# Fitting a minibinder to a YtkA-like domain

A surface of strands and loops, mixing charged, polar and hydrophobic groups, poses a chemical problem: a binder must displace water from it and make up for the interactions that water provided. Here that surface belongs to a YtkA-like domain-containing protein from Bacillaceae, and its partner is a 63-residue minibinder.

Target sequence: MKKLIILLFLILTLAGCSNKNETQSKEKIPELIEVSVETVPADLKPNDEIMIQAKITQGKEVVTDADDMKFEIWKEGAPDQEHEKIKGELNKEEGTYFVKKTFNEPGLYYVIAHVTARGMHNMPQVELEVAE

Starting binder: KIKKQIIYRKFKDDGNEIEVLIIRAYDKKTGKIYEFIFIKIIHYDENGNIIGIEFIFEFKILQ

Structure prediction before any mutation:
Amino acid sequence: MKKLIILLFLILTLAGCSNKNETQSKEKIPELIEVSVETVPADLKPNDEIMIQAKITQGKEVVTDADDMKFEIWKEGAPDQEHEKIKGELNKEEGTYFVKKTFNEPGLYYVIAHVTARGMHNMPQVELEVAE
Amino acid sequence: KIKKQIIYRKFKDDGNEIEVLIIRAYDKKTGKIYEFIFIKIIHYDENGNIIGIEFIFEFKILQ
Repeated sequence: MKKLIILLFLILTLAGCSNKNETQSKEKIPELIEVSVETVPADLKPNDEIMIQAKITQGKEVVTDADDMKFEIWKEGAPDQEHEKIKGELNKEEGTYFVKKTFNEPGLYYVIAHVTARGMHNMPQVELEVAE
Repeated sequence: KIKKQIIYRKFKDDGNEIEVLIIRAYDKKTGKIYEFIFIKIIHYDENGNIIGIEFIFEFKILQ
């Protein structure tokens, strides 16, 4: 979080400032990739093996040629070095990248899907609640 | 449900260098997703000299 904010300030400090309306930003931003993250099942319980899935799209196209796709998974409060990082596997039939995961304890967990595709980076972070 | 999302792209268009950063954040208090769009554009002349730097900031409330 702090490192990302510092990066934003560094980028901002290198430029003169001009504000423009929403219409100009749409003309200069070609189709971005979108990344959605879901679980199967949606309701999570301890000791069940589940699937965490990332679907990558660009417009209406399902993207299956990502240069990199990794899931970062951790329990709330875990320090950075304890975050699990797992390469996502392509499911060609579903058009998704996935990892199988079992959570042994109830609680709050976070997942970042780290996607590099089509010259872009997209890193959604989702919150998962494992109930008991 | 996505709590945060960072989208980044750097590319060239019509001789200009464009850098795009988008941050989306879900706020539990409002139930809305806030989107911040930061765009930096470096304008070059025909000789490759920088002739301008443009910075665009946009803010949206999604859902």

Every effect rests on how a structure prediction rates the interface, so structures and outcomes alike are computed rather than measured. Each variant is made from, and compared with, the best design so far, called the reference. Substitutions always refer to the binder.

## D13E

Is binding impaired by D13E? No, it is predicted to stay about the same. Glutamate keeps the negative charge at this first-strand position and extends its reach, but neither version settles convincingly on the target. The starting design remains the reference.

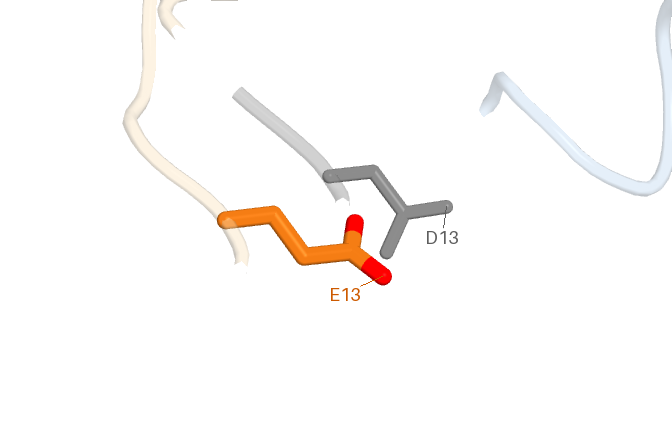
D13E, with the old side chain gray and the new one orange; target residues, blue in the close-ups, are too distant to appear here. Each close-up shows one of several predicted models, with close polar atoms joined by dashes; the text follows the consensus of the predictions, so the two can differ.

## F11W

Would F11W hurt how this binder sticks to the target? No real effect is expected. A larger aromatic ring on the first strand leaves the binder's placement uncertain, and Phe11 stays.

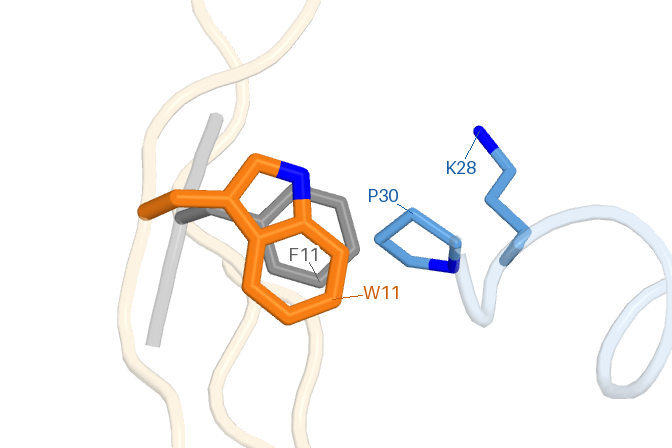
F11W with target Lys28 and Pro30.

## L21I, I39Q, F55R and I56Y

Is the variant with L21I, I39Q, F55R and I56Y an improvement or a regression? A regression in predicted binding, so it is dropped. The substitutions span the second to fourth strands and make them more polar overall, but without a reliable pose no contact explains the loss.

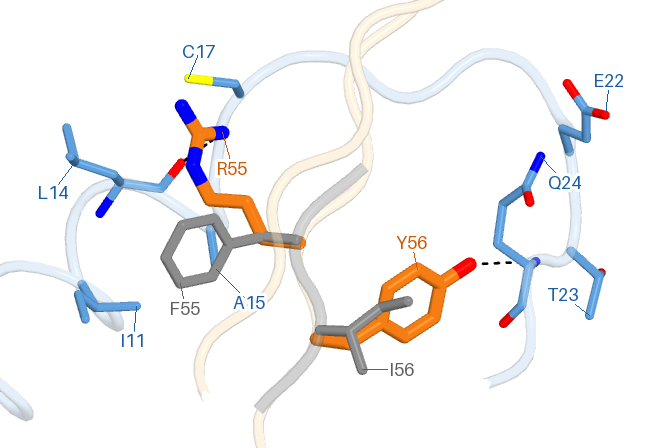
F55R and I56Y, with the old binder overlaid on the new pose, near target residues including Leu14, Cys17 and Glu22.

## K3E, I39L, F55Y and K60I

How do K3E, I39L, F55Y and K60I affect the thermodynamic favorability of binding? As modelled, it is essentially unaffected. Replacing lysines in the first and fourth strands lowers the binder's net charge, yet no clear docking position emerges. The reference stands.

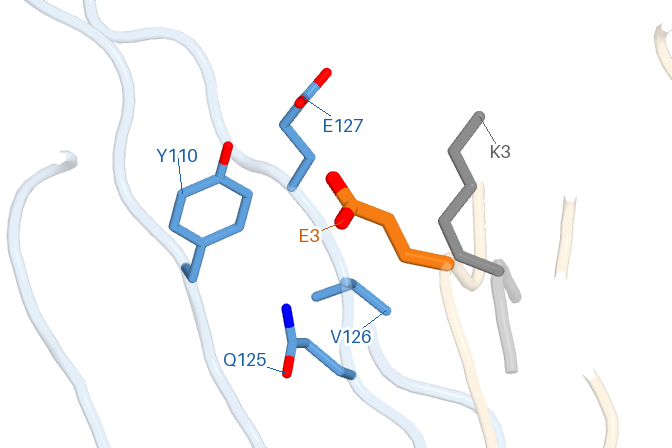
K3E with target Tyr110, Gln125, Val126 and Glu127.

## E54W

Which direction does binding move with E54W? Downward, in the prediction. A bulky aromatic replaces an acid on the fourth strand, with no dependable contacts before or after. The binder keeps Glu54.

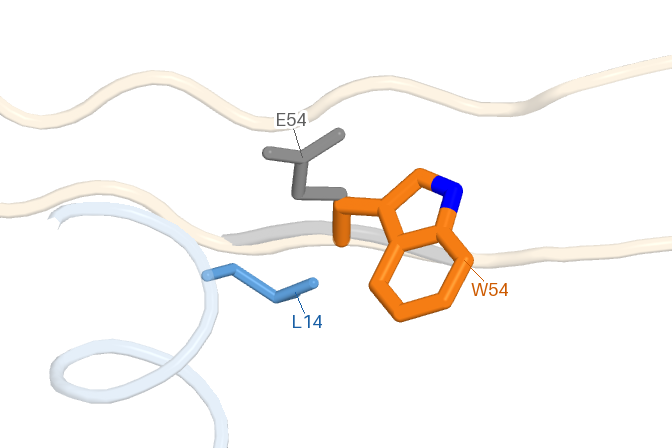
E54W near target Leu14, with the old binder overlaid on the new pose.

## E54I

Should we expect E54I to leave binding intact, or change it? Expect a change for the worse, so Glu54 stays again. Both hydrophobic replacements fare poorly, suggesting that this binder position prefers a charged or polar group, although the poses are too uncertain to say why.

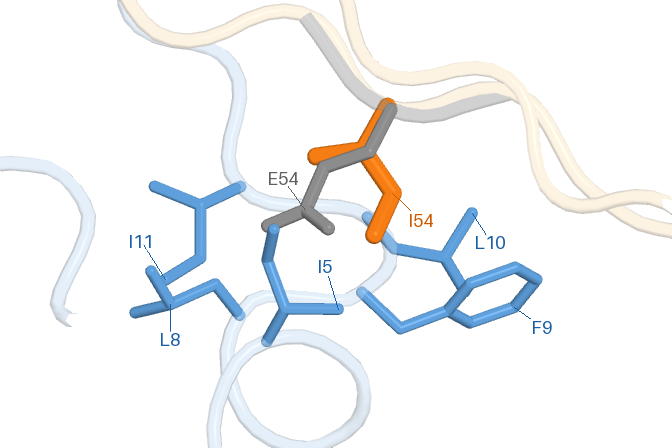
E54I near target residues including Leu8, Phe9 and Leu10, with the old binder overlaid on the new pose.

## K60R

Does K60R impair binding? No, the prediction hardly moves. Arginine preserves the positive charge on the fourth strand, the placement remains unresolved, and the starting design is still the reference.

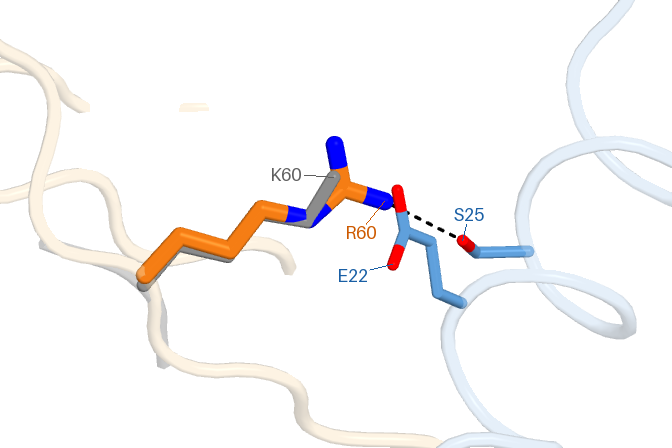
K60R near target Glu22 and Ser25, with the old binder overlaid on the new pose.

## R9F

Would R9F hurt the binder's hold on the target? No, it is predicted to help a great deal. With Arg9 on its first strand, the binder has no well-defined position. With Phe9, it docks with the ring against target Ile29, Pro30, Leu32 and Met120.

These residues form a hydrophobic patch where a loop meets a strand. Phenylalanine probably suits it because it covers nonpolar surface without the cost of burying arginine's charge. This variant becomes the reference.

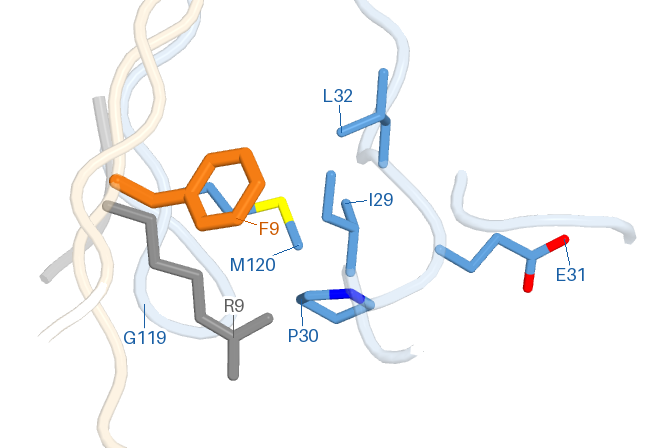
R9F with target residues including Ile29, Pro30, Leu32 and Met120.

## Q5M

In terms of binding, is Q5M an improvement or a regression over the reference? A large predicted regression. On the binder's first strand, Gln5 hydrogen-bonds to target Asn122 and rests against Pro124. Methionine touches both residues but loses the hydrogen bond, which may leave the target's amide covered and short of a partner.

Elsewhere, binder Lys1 gains a backbone hydrogen bond with target Glu127, binder Lys28 forms a salt bridge to the same residue, and binder Ile2 moves from target Pro124 to Val126. These changes do not compensate, and Q5M is discarded.

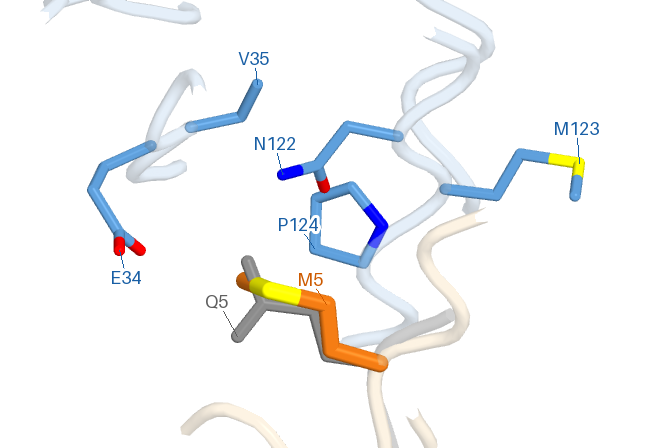
Q5M with target residues including Asn122, Met123 and Pro124.

## Q5N

How is the favorability of binding affected by Q5N? It is computed to go up. Binder Asn5 keeps glutamine's hydrogen bond to target Asn122 and its contact with Pro124, and adds a hydrogen bond to the backbone of target Met123.

The changes around target Val126 and Glu127 seen with methionine recur here, so they cannot explain the opposite outcomes. More likely, the shorter amide fits the polar groups along this target strand especially well. Q5N joins R9F in the reference.

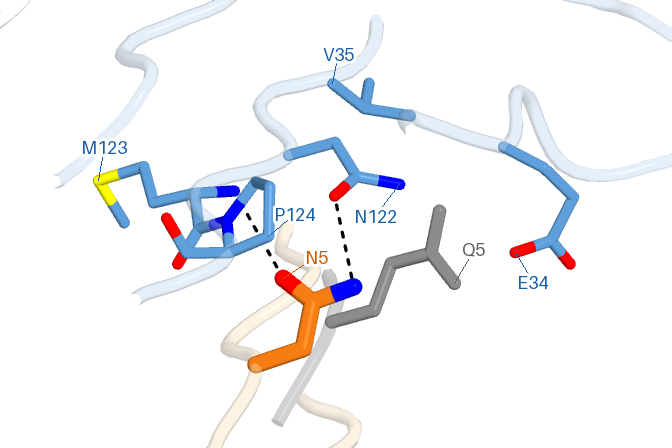
Q5N with target residues including Asn122, Met123 and Pro124.

## F9I

Which way does binding move with F9I? Downward, as modelled. Isoleucine still reaches target Pro30 and Met120, but loses Ile29 and Leu32 as the pose shifts. Hydrophobicity alone seems insufficient: the broad ring spans a patch that the smaller, branched side chain only partly covers. Phe9 stays.

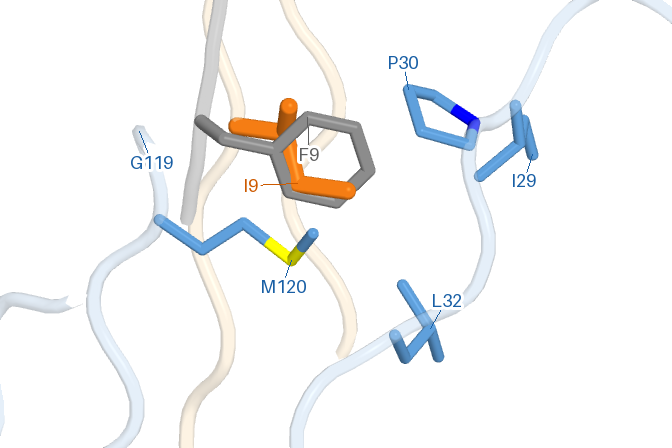
F9I with target residues including Ile29, Pro30, Leu32 and Met120.

## K3Y, A25I, I33T and Q63N

Should K3Y, A25I, I33T and Q63N together leave binding intact, or change it? They are predicted to change it for the better. On the first strand, Tyr3 keeps the backbone hydrogen bond to target Gln125, gives up lysine's salt bridge with Glu127, and lies against both Val126 and Glu127. Binder positions 25, 33 and 63 make no lasting target contact before or after.

The pose also shifts. Binder Asp13 meets target Lys28 and binder Ile2 returns from target Val126 to Pro124, while binder Lys1 loses its backbone bond and Lys4 its packing against target Gln125. No single substitution can take the credit, and all four enter the reference.

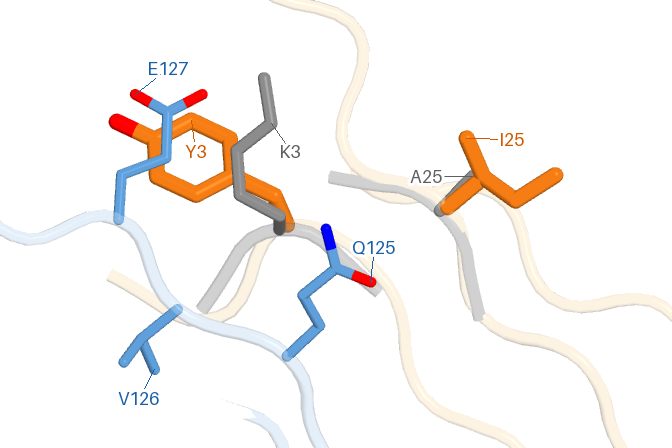
K3Y and A25I with target Gln125, Val126 and Glu127, the old binder overlaid on the new pose.

## I2F, F11H, I22L and F57D

Is binding impaired by I2F, F11H, I22L and F57D? Yes, severely, according to the prediction. Binder position 2, in a loop, trades target Pro124 for Glu127. Where Phe11 covers target Lys28, Ile29 and Pro30, histidine reaches only Pro30, and Leu22 merely grazes target Leu32, against which Ile22 sits. In the shifted pose, binder Tyr3 also loses its backbone bond to target Gln125.

Binder position 57 has no persistent target contact in either form, though an acid replacing an aromatic could disturb the fold. The blame cannot be apportioned, and the set is rejected.

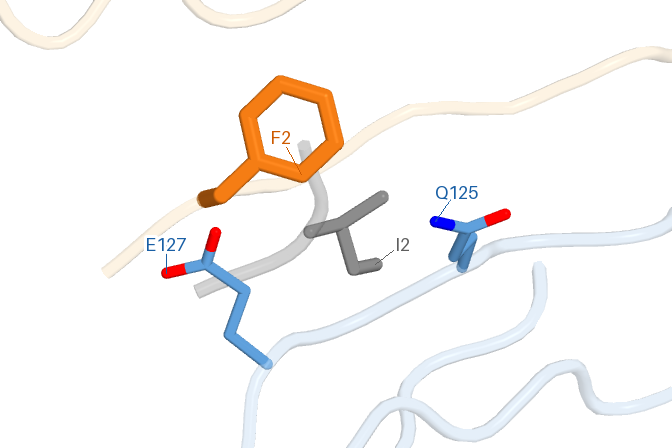
I2F with target Gln125 and Glu127, the old binder overlaid on the new pose.

## R24N

Would R24N hurt how the binder sticks? Yes, it is predicted to hurt. Arg24, on the second strand, forms a salt bridge with target Glu34, whereas the short, neutral asparagine finds no steady partner. The pose shifts and binder Ile22 leaves target Leu32, so the charge pair may also hold nearby packing in place. Arg24 is retained.

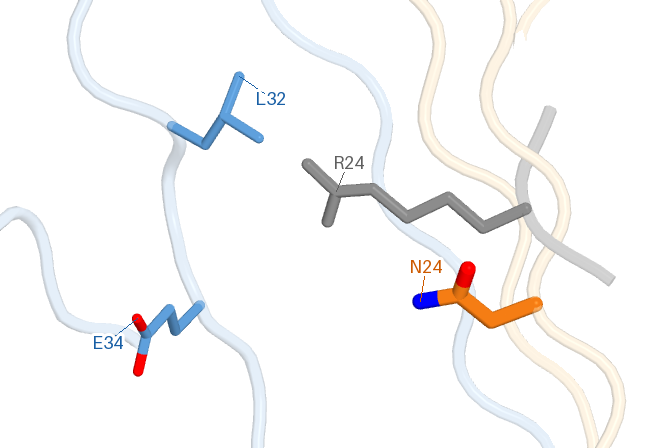
R24N with target Leu32 and Glu34.

## I6M

Is I6M an improvement or a regression? Neither; its predicted binding is on par with the reference, which stands. Despite a shift in pose, this first-strand residue keeps its backbone hydrogen bond and its packing with target Met123. A bond made through the main chain plausibly leaves some freedom in the side chain.

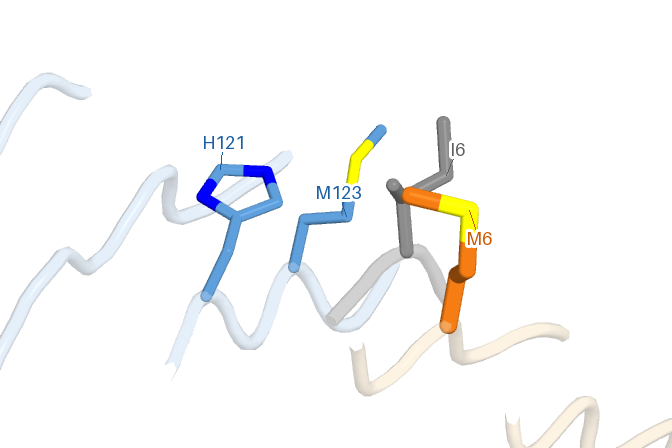
I6M with target His121 and Met123.

## F11Y

What does F11Y do to the favorability of binding? It is computed to be about unchanged. In a shifted pose, tyrosine stays against target Pro30 and hydrogen-bonds to the backbone of target Lys28, but gives up phenylalanine's packing with Lys28 and Ile29. The polar gain may offset the nonpolar loss. Phe11 stays.

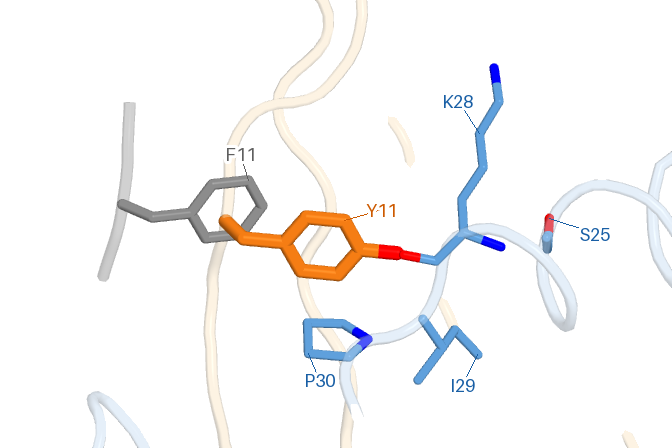
F11Y with target Ser25, Lys28, Ile29 and Pro30.

## Y3K

Which direction does binding move with Y3K? It stays roughly flat in the prediction. Lysine restores the salt bridge with target Glu127 and keeps the backbone bond to Gln125. It loses contact with target Val126, which binder Ile2 picks up as the pose shifts.

This reversal suggests that the earlier gain from four substitutions does not depend on tyrosine, though the contacts do not explain what the other three contribute. The reference keeps Tyr3.

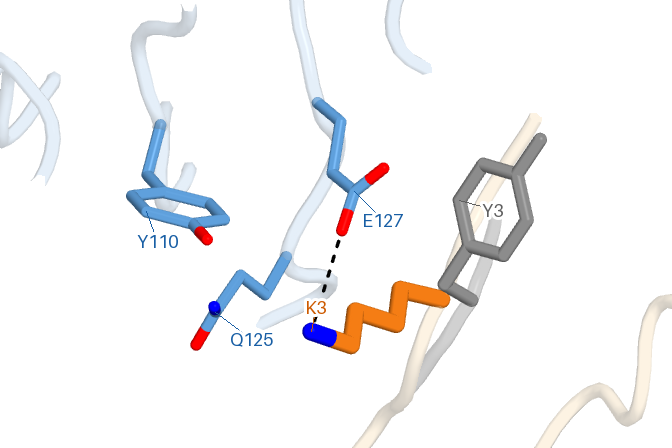
Y3K with target Tyr110, Gln125 and Glu127, the old binder overlaid on the new pose.

## Y3Q, I7H, E54S and F57M

Should we expect Y3Q, I7H, E54S and F57M to leave binding intact, or change it? Expect a large change for the worse. Binder Gln3 keeps its backbone bond but loses target Val126. His7, on the same strand, retains isoleucine's contact with target Asn122 and adds a hydrogen bond to it. Binder positions 54 and 57 have no stable target contact either way.

As the pose shifts, the binder loses Asn5's bond to the target Met123 backbone, Ile22's packing with target Leu32, and Arg24's salt bridge with target Glu34. These losses probably outweigh the new hydrogen bond, but no one substitution is isolated as the cause. None is kept.

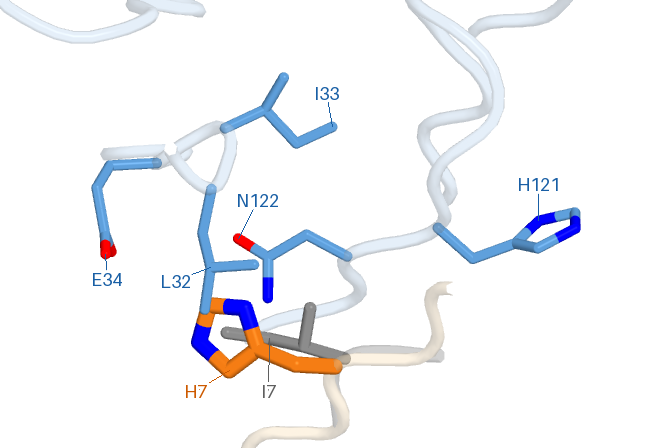
I7H with target residues including Leu32, Glu34, His121 and Asn122.

## I6V

Is binding impaired by I6V? No, it is predicted to be preserved. The smaller valine maintains both the backbone bond and the packing with target Met123, although the pose shifts and binder Tyr3 slips off target Val126. As with methionine, the position appears tolerant of hydrophobic shape. Ile6 stays.

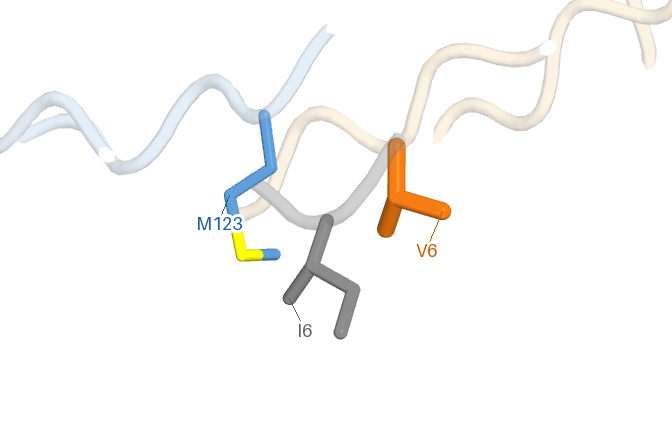
I6V with target Met123.

## The resulting design

The best design carries K3Y, Q5N, R9F, A25I, I33T and Q63N. It has a confidently modelled interface and is predicted to bind far better than the start.

Final binder: KIYKNIIYFKFKDDGNEIEVLIIRIYDKKTGKTYEFIFIKIIHYDENGNIIGIEFIFEFKILN

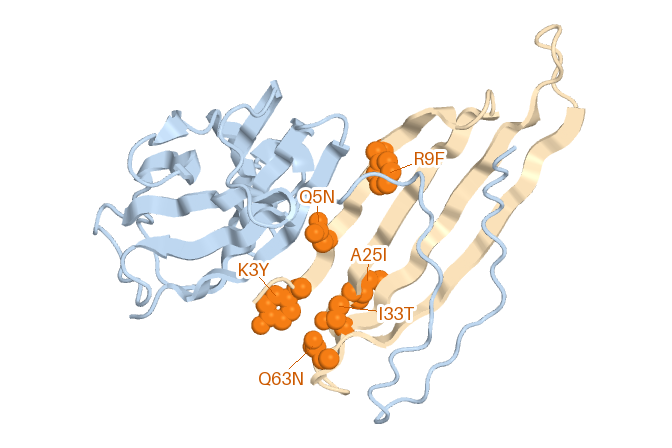
The whole final complex, with the target pale blue, the binder pale orange, and side chains that differ from the start as orange spheres.

## What this target wants from a binder

The predictions favor a binder whose first strand pairs with a target strand, with backbone hydrogen bonds from binder positions 3, 4, 6 and 8 to target Gln125, Met123 and His121. Some side chains here have latitude: tyrosine or lysine serves at position 3, and isoleucine, methionine or valine at 6. Position 5 is more selective and favors an amide, preferably asparagine, which reaches both target Asn122 and the Met123 backbone.

Beside this pairing, the predictions favor aromatic cover for the target's hydrophobic patch. Binder Phe9 spans target Ile29, Pro30, Leu32 and Met120, with phenylalanine or tyrosine at position 11 lying against the same loop. From the second strand, Ile22 meets target Leu32, and Arg24 supplies a long, positive partner for target Glu34.

The modelled results argue against arginine or a smaller aliphatic residue at binder position 9, a nonpolar replacement at 5, and loss of the salt bridge at 24. Hydrophobic residues at 54 are also disfavored in the starting design, for reasons that remain unclear. A new contact is best judged with the whole interface in view, since it can come with the loss of strand pairing, packing or a salt bridge elsewhere.